# Shaping a minibinder against a glutathione S-transferase

An aspartate sits at the edge of a largely nonpolar patch on the target, a glutathione S-transferase from Pseudomonadota, with several arginines scattered around the rim. A 66-residue minibinder is modelled across this site. Every structure and every effect on binding described here is predicted by computation, not measured.

Target sequence: PPSLLSGRVGSEMCIRDRIPADPRAALRMRQLEALADGVMEAAQALVREKARPAAQQSEQELLRQREKVARGLDRLEACAADGTLRGDEVNLATISTACAIAYLNFRRVAPGWCATRPQLVKLVDALFQRASFARTEPPRT

Starting binder: MSKDDISDEEFRELLKQLSPLTLYLLFKLMEEAYKAAGASDEEIDELRAVGKEVGMDPSDFSDDNQ

Predicted starting complex, target first:
């Protein structure tokens, strides 16, 4: 292996920069990650309920999970709006947020989520255009 | 250098720190995108191997297979 492998120590330090040294900032990042996870969990619950025979589906359960998704997205929108969640950063919170949105779109769980959440849209669009997120795309050739 | 200078190895190390749910859904979504783009069985197998390497474990998430 070339001597450039020694420079990977510096690359691992870049990974450490993705988790803030400030304890309050690190906590906020983990809280945002958990918020995105909650959206994904609620979305999975909706997919599970909708897969049941129509006569067996609980309208109360569907409403409950839809409300969880909506509340979680509104909180992410607020964080995007005030700058605590940023489209120019690759970290646990932004990856989790992008994944949650991609999952909602893939499963069509919350159609229309974009209409009331422009800052979240802008954030996720920026993330999907980053070279690091391009690593999640299939090879072109 | 900008935030886009994260290496493949750095990105994999970051992926290892994701929650199990996020990691599962991320790789599920990538696999669906690969299939939609016409990826070969070999390319899908390689993606799954990367998932295993970073800790993706589908056993706890079977209900998303609907």
């Amino acid at each position: 292996p070339p001597s450039l492998l020694s420079g990977r120590v510096g690359s691992e330090m870049c990974i450490r920069d993705r988790i803030p040294a400030d304890p309050r900032a690190a906590l906020r990042m983990r809280q945002l990650e958990a918020l995105a996870d909650g959206v994904m969990e609620a979305a999975q619950a909706l997919v599970r309920e909708k897969a049941r025979p129509a006569a067996q589906q609980s309208e109360q359960e569907l409403l409950r999970q839809r409300e969880k998704v909506a509340r979680g997205l509104d909180r992410l929108e607020a964080c995007a709006a005030d700058g605590t969640l940023r489209g120019d950063e690759v970290n646990l919170a932004t990856i989790s947020t992008a994944c949650a949105i991609a999952y909602l779109n893939f499963r069509r769980v919350a159609p229309g989520w974009c209409a009331t959440r422009p800052q979240l849209v802008k954030l996720v669009d920026a993330l999907f255009q980053r070279a690091s997120f391009a690593r999640t795309e299939p090879p072109r050739t | 250098m900008s935030k886009d200078d994260i290496s493949d190895e750095e990105f994999r190390e970051l992926l290892k720190q994701l929650s199990p749910l996020t990691l599962y859904l991320l790789f599920k979504l990538m696999e669906e995108a690969y299939k939609a783009a016409g990826a070969s069985d070999e390319e899908i197998d390689e993606l799954r191997a990367v998932g295993k390497e970073v800790g993706m474990d589908p056993s706890d998430f079977s209900d998303d297979n609907q």

The aspartate, target Asp37, accepts hydrogen bonds from binder Ser19 and Thr22. The binder's second helix runs past target Met40, Tyr103 and Phe106, while its first helix covers target Val90, Leu92 and Ile95. Each design adds mutations to the running best, initially the starting binder.

## The opening loop and the second helix

The first design puts glutamate in place of Ile6 and isoleucine in place of Leu26. Ile6, in the opening loop, rests against target Arg18 and makes a backbone hydrogen bond to target Arg135; Leu26, in the second helix, grazes target Cys99 and Thr136. The pair is predicted to diminish binding sharply and is dropped. No reliable pose emerges, so contacts cannot explain the loss.

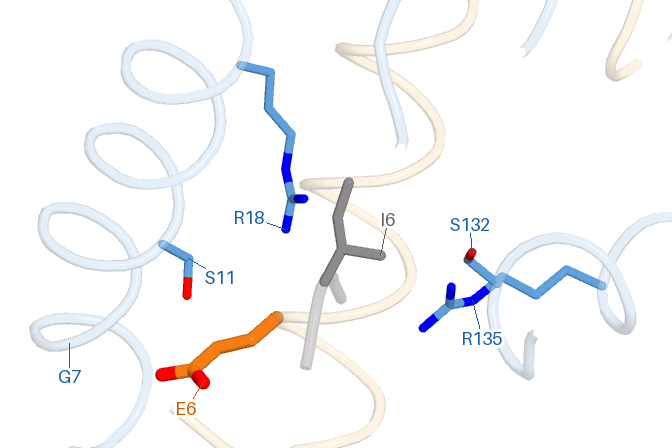
Glutamate (orange) in place of Ile6 (gray), overlaid on the earlier pose near target Arg18 and Arg135 (blue). In every panel, a dashed line is a polar contact in that particular model; the discussion ignores those that don't recur across predictions.

Next come alanine in place of Ile6 and lysine in place of Tyr34, a second-helix residue lying against target Glu137, Pro138 and Pro139. The calculation strongly disfavors this design and cannot place it with confidence. Aromatic rings pair well with prolines, so losing the tyrosine may matter, although its effect is not isolated.

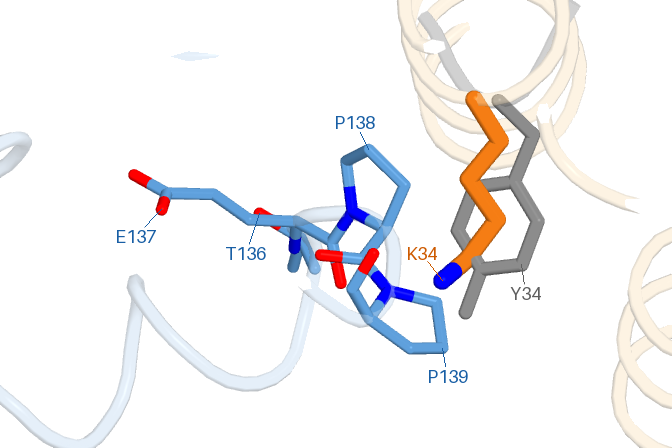
Lysine in place of Tyr34, overlaid on the earlier pose beside target Glu137, Pro138 and Pro139.

Phenylalanine in place of Leu21 and glutamine in place of Leu29 both alter the second helix. Leu21 touches target Met40 and Glu41, and Leu29 nestles among target Ala102, Tyr103 and Phe106. The design ranks far worse, with no dependable pose. A polar amide probably suits that aromatic patch poorly, and the ring at position 21 may be too bulky.

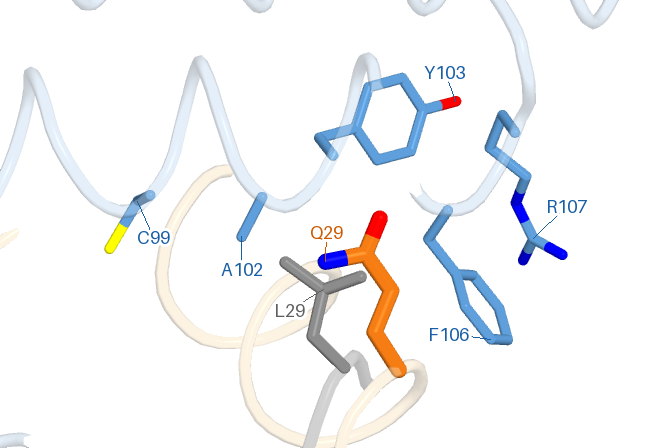
Glutamine in place of Leu29, with target Ala102, Tyr103 and Phe106.

Another design sets tryptophan in place of Leu29 at the same patch, with aspartate in place of Leu26 and lysine in place of Glu43, a third-helix residue that brushes target Pro139. Together they are predicted to be severely damaging, and the starting binder remains the running best. The pose is uncertain, but a buried charge or an oversized ring could be responsible.

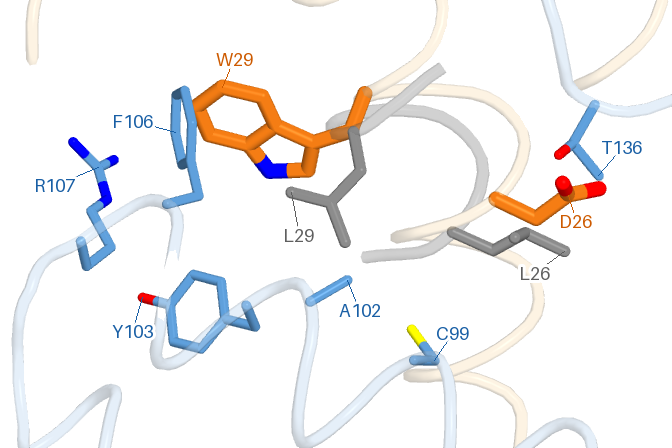
Tryptophan in place of Leu29 and aspartate in place of Leu26, overlaid on the earlier pose near target Cys99, Tyr103 and Phe106.

## The first helix and its surroundings

Histidine in place of Gln17 comes with valine in place of Glu32. Gln17 ends the first helix against target Leu92, while Glu32, in the second, leans on target Phe106. These mutations are predicted to boost binding, and both are carried forward. His17 now reaches target Ile19 as well as Leu92, and Val32 keeps the phenylalanine contact. Elsewhere, binder Glu10 gains target Cys14, and binder Tyr34 slips off target Pro139. Both new side chains plausibly suit their nonpolar neighbors better, though neither earns the credit alone.

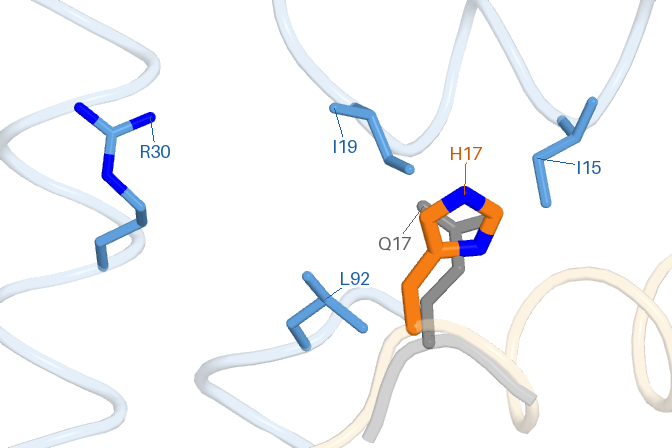
Histidine in place of Gln17, with target Ile19, Arg30 and Leu92.

Binder Phe11, in the first helix, lies on target Val90 and Ile95. Lysine in place of Phe11 is paired with glutamate in place of Asp64, a tail residue with no lasting target contact. The result ranks worse and is set aside. Lys11 hydrogen-bonds to the backbone of target Ser132 and touches target Thr136, while Glu64 stays free. The new bond probably fails to repay the lost hydrophobic packing.

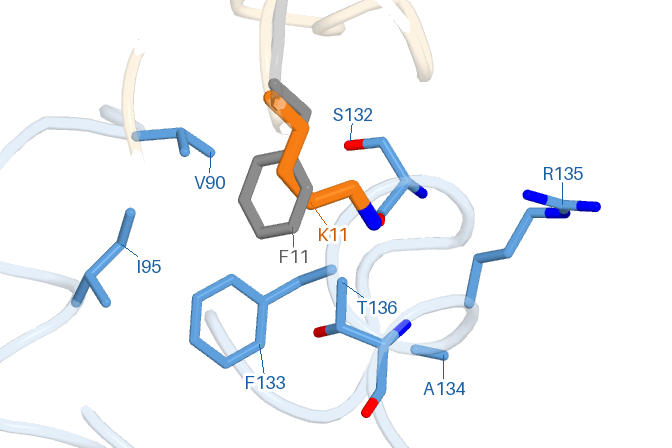
Lysine in place of Phe11, with target Val90, Ile95, Ser132 and Thr136.

Leucine in place of Asp4 and methionine in place of Glu10 remove two negative charges. Asp4, in the opening loop, skims target Arg130; Glu10, in the first helix, meets target Ser11 and Cys14. The combination is predicted to be highly deleterious. The binder shifts: Leu4 settles on target Val90, Met10 makes only glancing contacts, and Ile6 leaves target Arg18. The acids may help orient the binder along this arginine-rich rim.

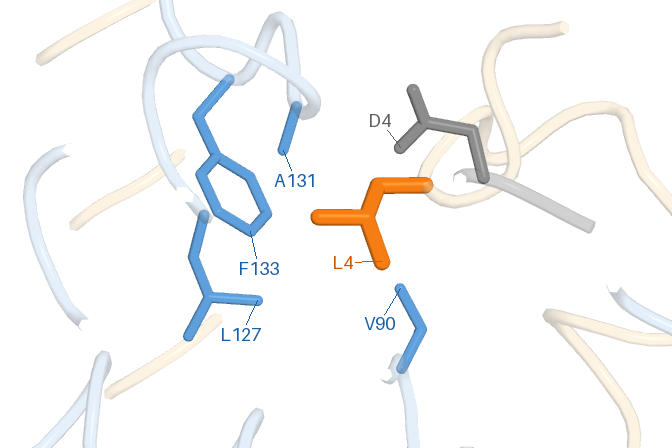
Leucine in place of Asp4 near target Val90 and Phe133, with the old binder overlaid on the new pose.

## The acidic patch and the arginine rim

In the second helix, lysine in place of Leu21 accompanies glutamine in place of Leu25. Both leucines touch target Met40, with Leu21 also on target Glu41 and Leu25 on target Tyr103. This design is heavily disfavored by the calculation. Lys21 forms a salt bridge with target Glu41, but Gln25 loses the tyrosine, and binder Thr22 no longer sits against target Met40 and Cys99. An added charge pair seems a poor trade for that packing.

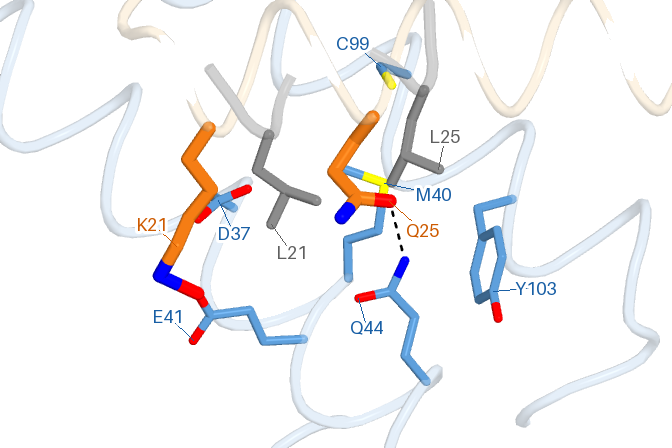
Glutamine in place of Leu25 and lysine in place of Leu21, with target Met40, Glu41 and Tyr103.

The next design has arginine in place of Ile6, leucine in place of Glu10 and valine in place of Thr22. In the running best, Ile6 touches target Arg18 and Val90, and Glu10 meets target Ser11 and Cys14. Thr22 hydrogen-bonds to target Asp37 amid Met40, Ser96 and Cys99. Predicted binding diminishes steeply, and no trustworthy pose remains. Valine lacks the hydroxyl that serves the aspartate, and Arg6 brings positive charge near target arginines; either could contribute.

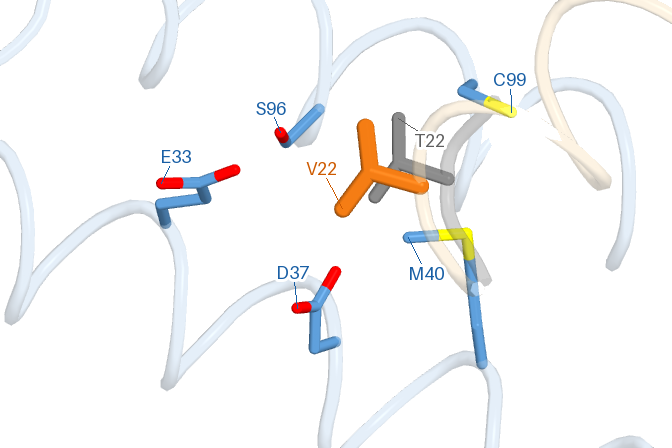
Valine in place of Thr22, overlaid on the earlier pose beside target Asp37, Met40 and Ser96.

Alanine in place of Ile6 returns, now with arginine in place of Lys3, a loop residue without a stable partner. The pair is predicted to be about neutral and is not kept. Ala6 retains target Val90 and makes a backbone hydrogen bond to target Arg135, while Arg3 only grazes the surface. Binder Asp5 and Glu10 form new polar contacts with target Arg18, perhaps compensating for the smaller side chain. This tolerance suggests that lysine in place of Tyr34 drives the earlier alanine design's loss, though the backgrounds differ.

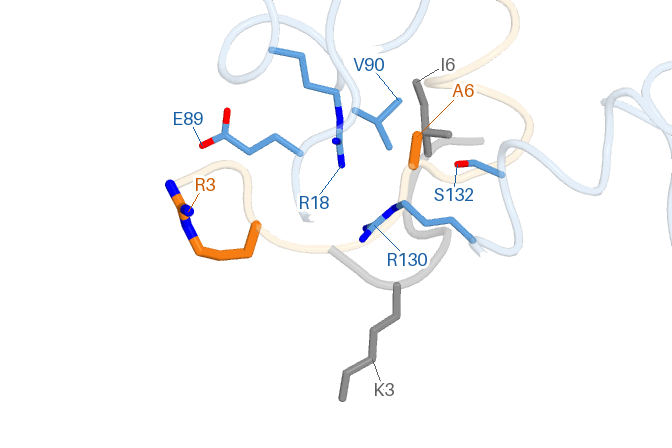
Alanine in place of Ile6 and arginine in place of Lys3, with target Arg18, Val90 and Arg130.

## The central face and the flanking loops

Serine in place of Thr22, phenylalanine in place of Leu25 and leucine in place of Asn65 arrive together. Thr22 bonds to target Asp37, Leu25 spans target Met40 and Tyr103, and Asn65, in the tail, has no regular contact. The set is predicted to be advantageous and becomes the running best. Ser22 hydrogen-bonds to target Asp37 and Ser96, and Phe25 adds target Gln44 to the leucine's contacts. Leu65 lies on target Tyr103 and Phe106, with a backbone hydrogen bond to target Arg107. Fuller coverage of the aromatic patch, with the hydroxyl preserved, is a likely explanation, but the contributions cannot be separated.

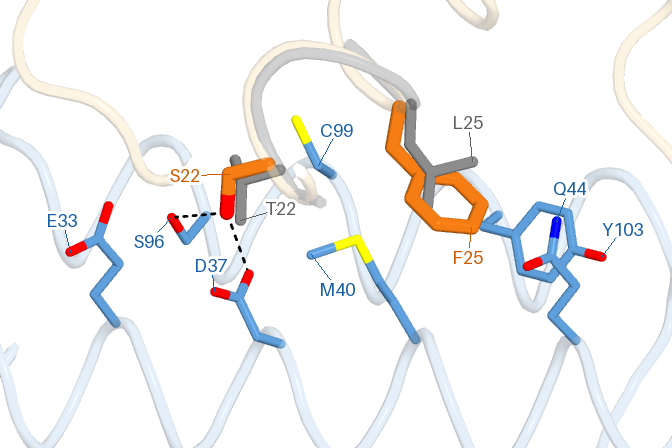
Serine in place of Thr22 and phenylalanine in place of Leu25, with target Asp37, Gln44, Ser96 and Tyr103.

Glutamate in place of Asp8, phenylalanine in place of Leu15 and isoleucine in place of Val32 each enlarge a side chain. In the first helix, Asp8 forms a salt bridge with target Arg135 and Leu15 just reaches target Ile95; Val32 rests on target Phe106. The design ranks far worse and has no convincing pose. Preserving charge or hydrophobicity may not suffice where space is tight.

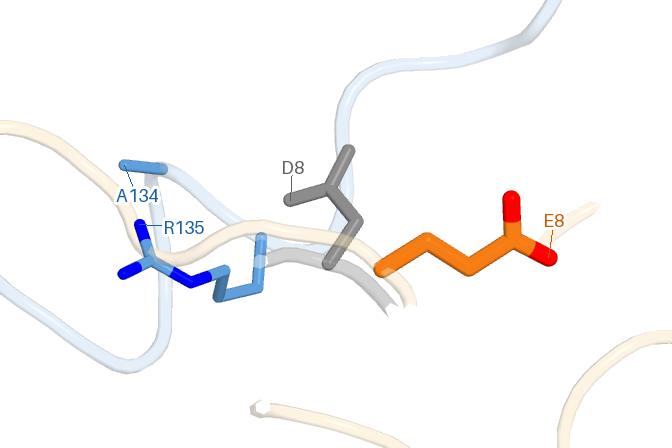
Glutamate in place of Asp8, overlaid on the earlier pose beside target Ala134 and Arg135.

Lysine in place of Ser2 is combined with histidine in place of Leu18. Ser2 lightly touches target Arg130, while Leu18, in the loop between the first two helices, tucks against target Leu92 and Ile95. The calculation strongly disfavors the pair and leaves the pose unresolved. Histidine may be too polar for this aliphatic surface, and the arginine could repel the lysine.

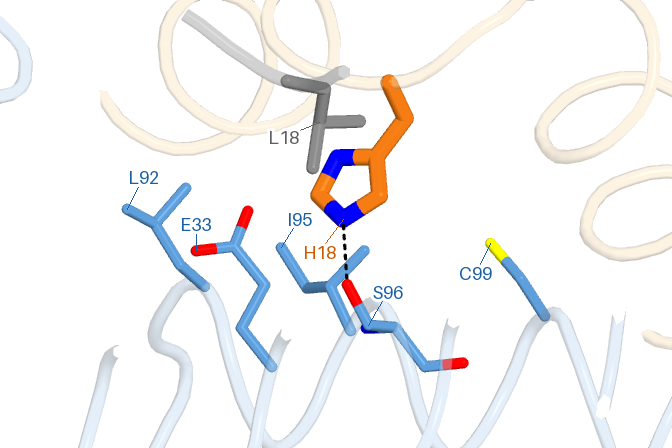
Histidine in place of Leu18, with target Leu92, Ile95 and Ser96.

Methionine in place of Ser7, a loop residue brushing target Arg135, comes with serine in place of Leu65, which covers target Tyr103 and Phe106. The predicted effect is very damaging, so the running best stands. With no firm pose, the cause is uncertain, but serine offers little nonpolar surface to hold the tail on those rings.

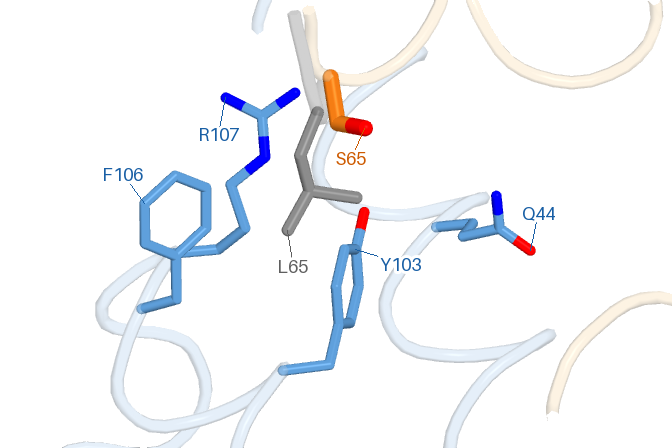
Serine in place of Leu65, with target Tyr103, Phe106 and Arg107.

Valine in place of Met1 joins threonine in place of Leu21. Met1 has no persistent contact, and Leu21 now lies against target Asp37 and Glu41. The calculation favors this design, and both mutations are kept. Thr21 holds those contacts and adds a hydrogen bond to target Glu41, while Val1 stays free. Binder Glu9 also gains a salt bridge with target Arg8, although binder His17 loses a contact with target Ile15. A small hydroxyl-bearing residue probably fits beside the two acids better than leucine does.

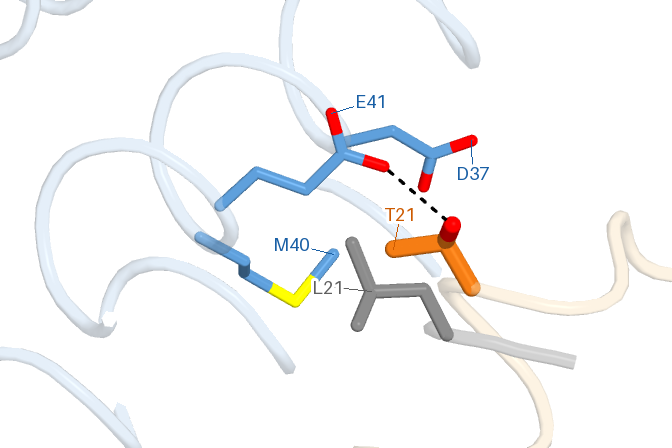
Threonine in place of Leu21, with target Asp37, Met40 and Glu41.

Glutamate in place of Asp5 is paired with asparagine in place of His17. Asp5, in the opening loop, forms salt bridges with target Arg18 and Arg130; His17 touches target Ile19 and Leu92 and makes a backbone hydrogen bond to target Arg30. The mutations are predicted to diminish binding greatly. The binder moves, leaving Glu5 just within reach of target Arg130 and Asn17 without a partner, while binder Ile6 and Asp8 lose target Arg135. Disturbing both ends of the first helix may unseat it.

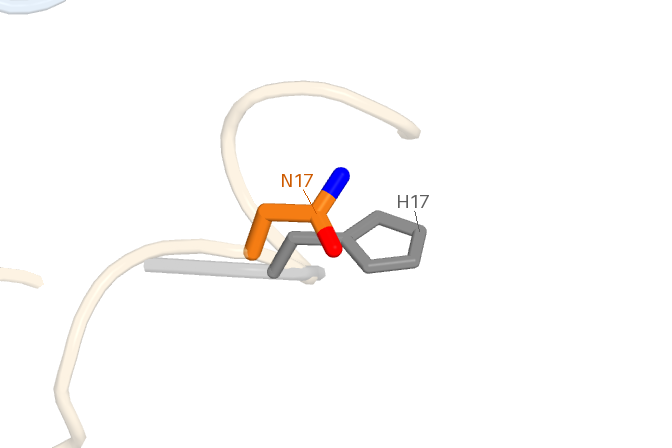
Asparagine in place of His17, with the old binder overlaid on the new pose.

## The whole interface

The overall best is the design that introduces Val1 and Thr21, and it inherits His17, Ser22, Phe25, Val32 and Leu65. It ranks far better than the start, and its interface is predicted with confidence.

Final binder: VSKDDISDEEFRELLKHLSPTSLYFLFKLMEVAYKAAGASDEEIDELRAVGKEVGMDPSDFSDDLQ

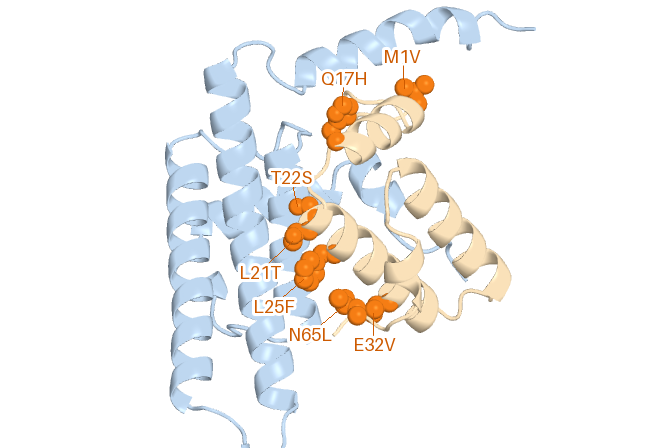
The final complex, with the target pale blue, the binder pale orange and side chains that differ from the start as orange spheres.

At the acidic patch, the predictions favor small hydroxyl-bearing side chains: binder Ser19, Thr21 and Ser22 together hydrogen-bond to target Glu33, Asp37 and Glu41. Around it they favor nonpolar cover. Binder Phe25, Leu29, Val32 and Leu65 shield target Met40, Tyr103 and Phe106. Binder Phe11, Leu14 and Leu18, joined by the His17 ring, cover target Val90, Leu92 and Ile95, and binder Tyr34 meets the target's prolines. At the rim, the favored design keeps acids at positions 4, 5, 8 and 9, opposite target arginines.

The disfavored designs suggest avoiding polar replacements at binder positions 11, 18, 25, 29 and 65, loss of the ring at 34 or the hydroxyl at 22, and longer acids at 5 and 8. A new salt bridge or hydrogen bond appears not to pay when it costs hydrophobic packing. Because every design changes several residues, these preferences for individual positions remain inferences.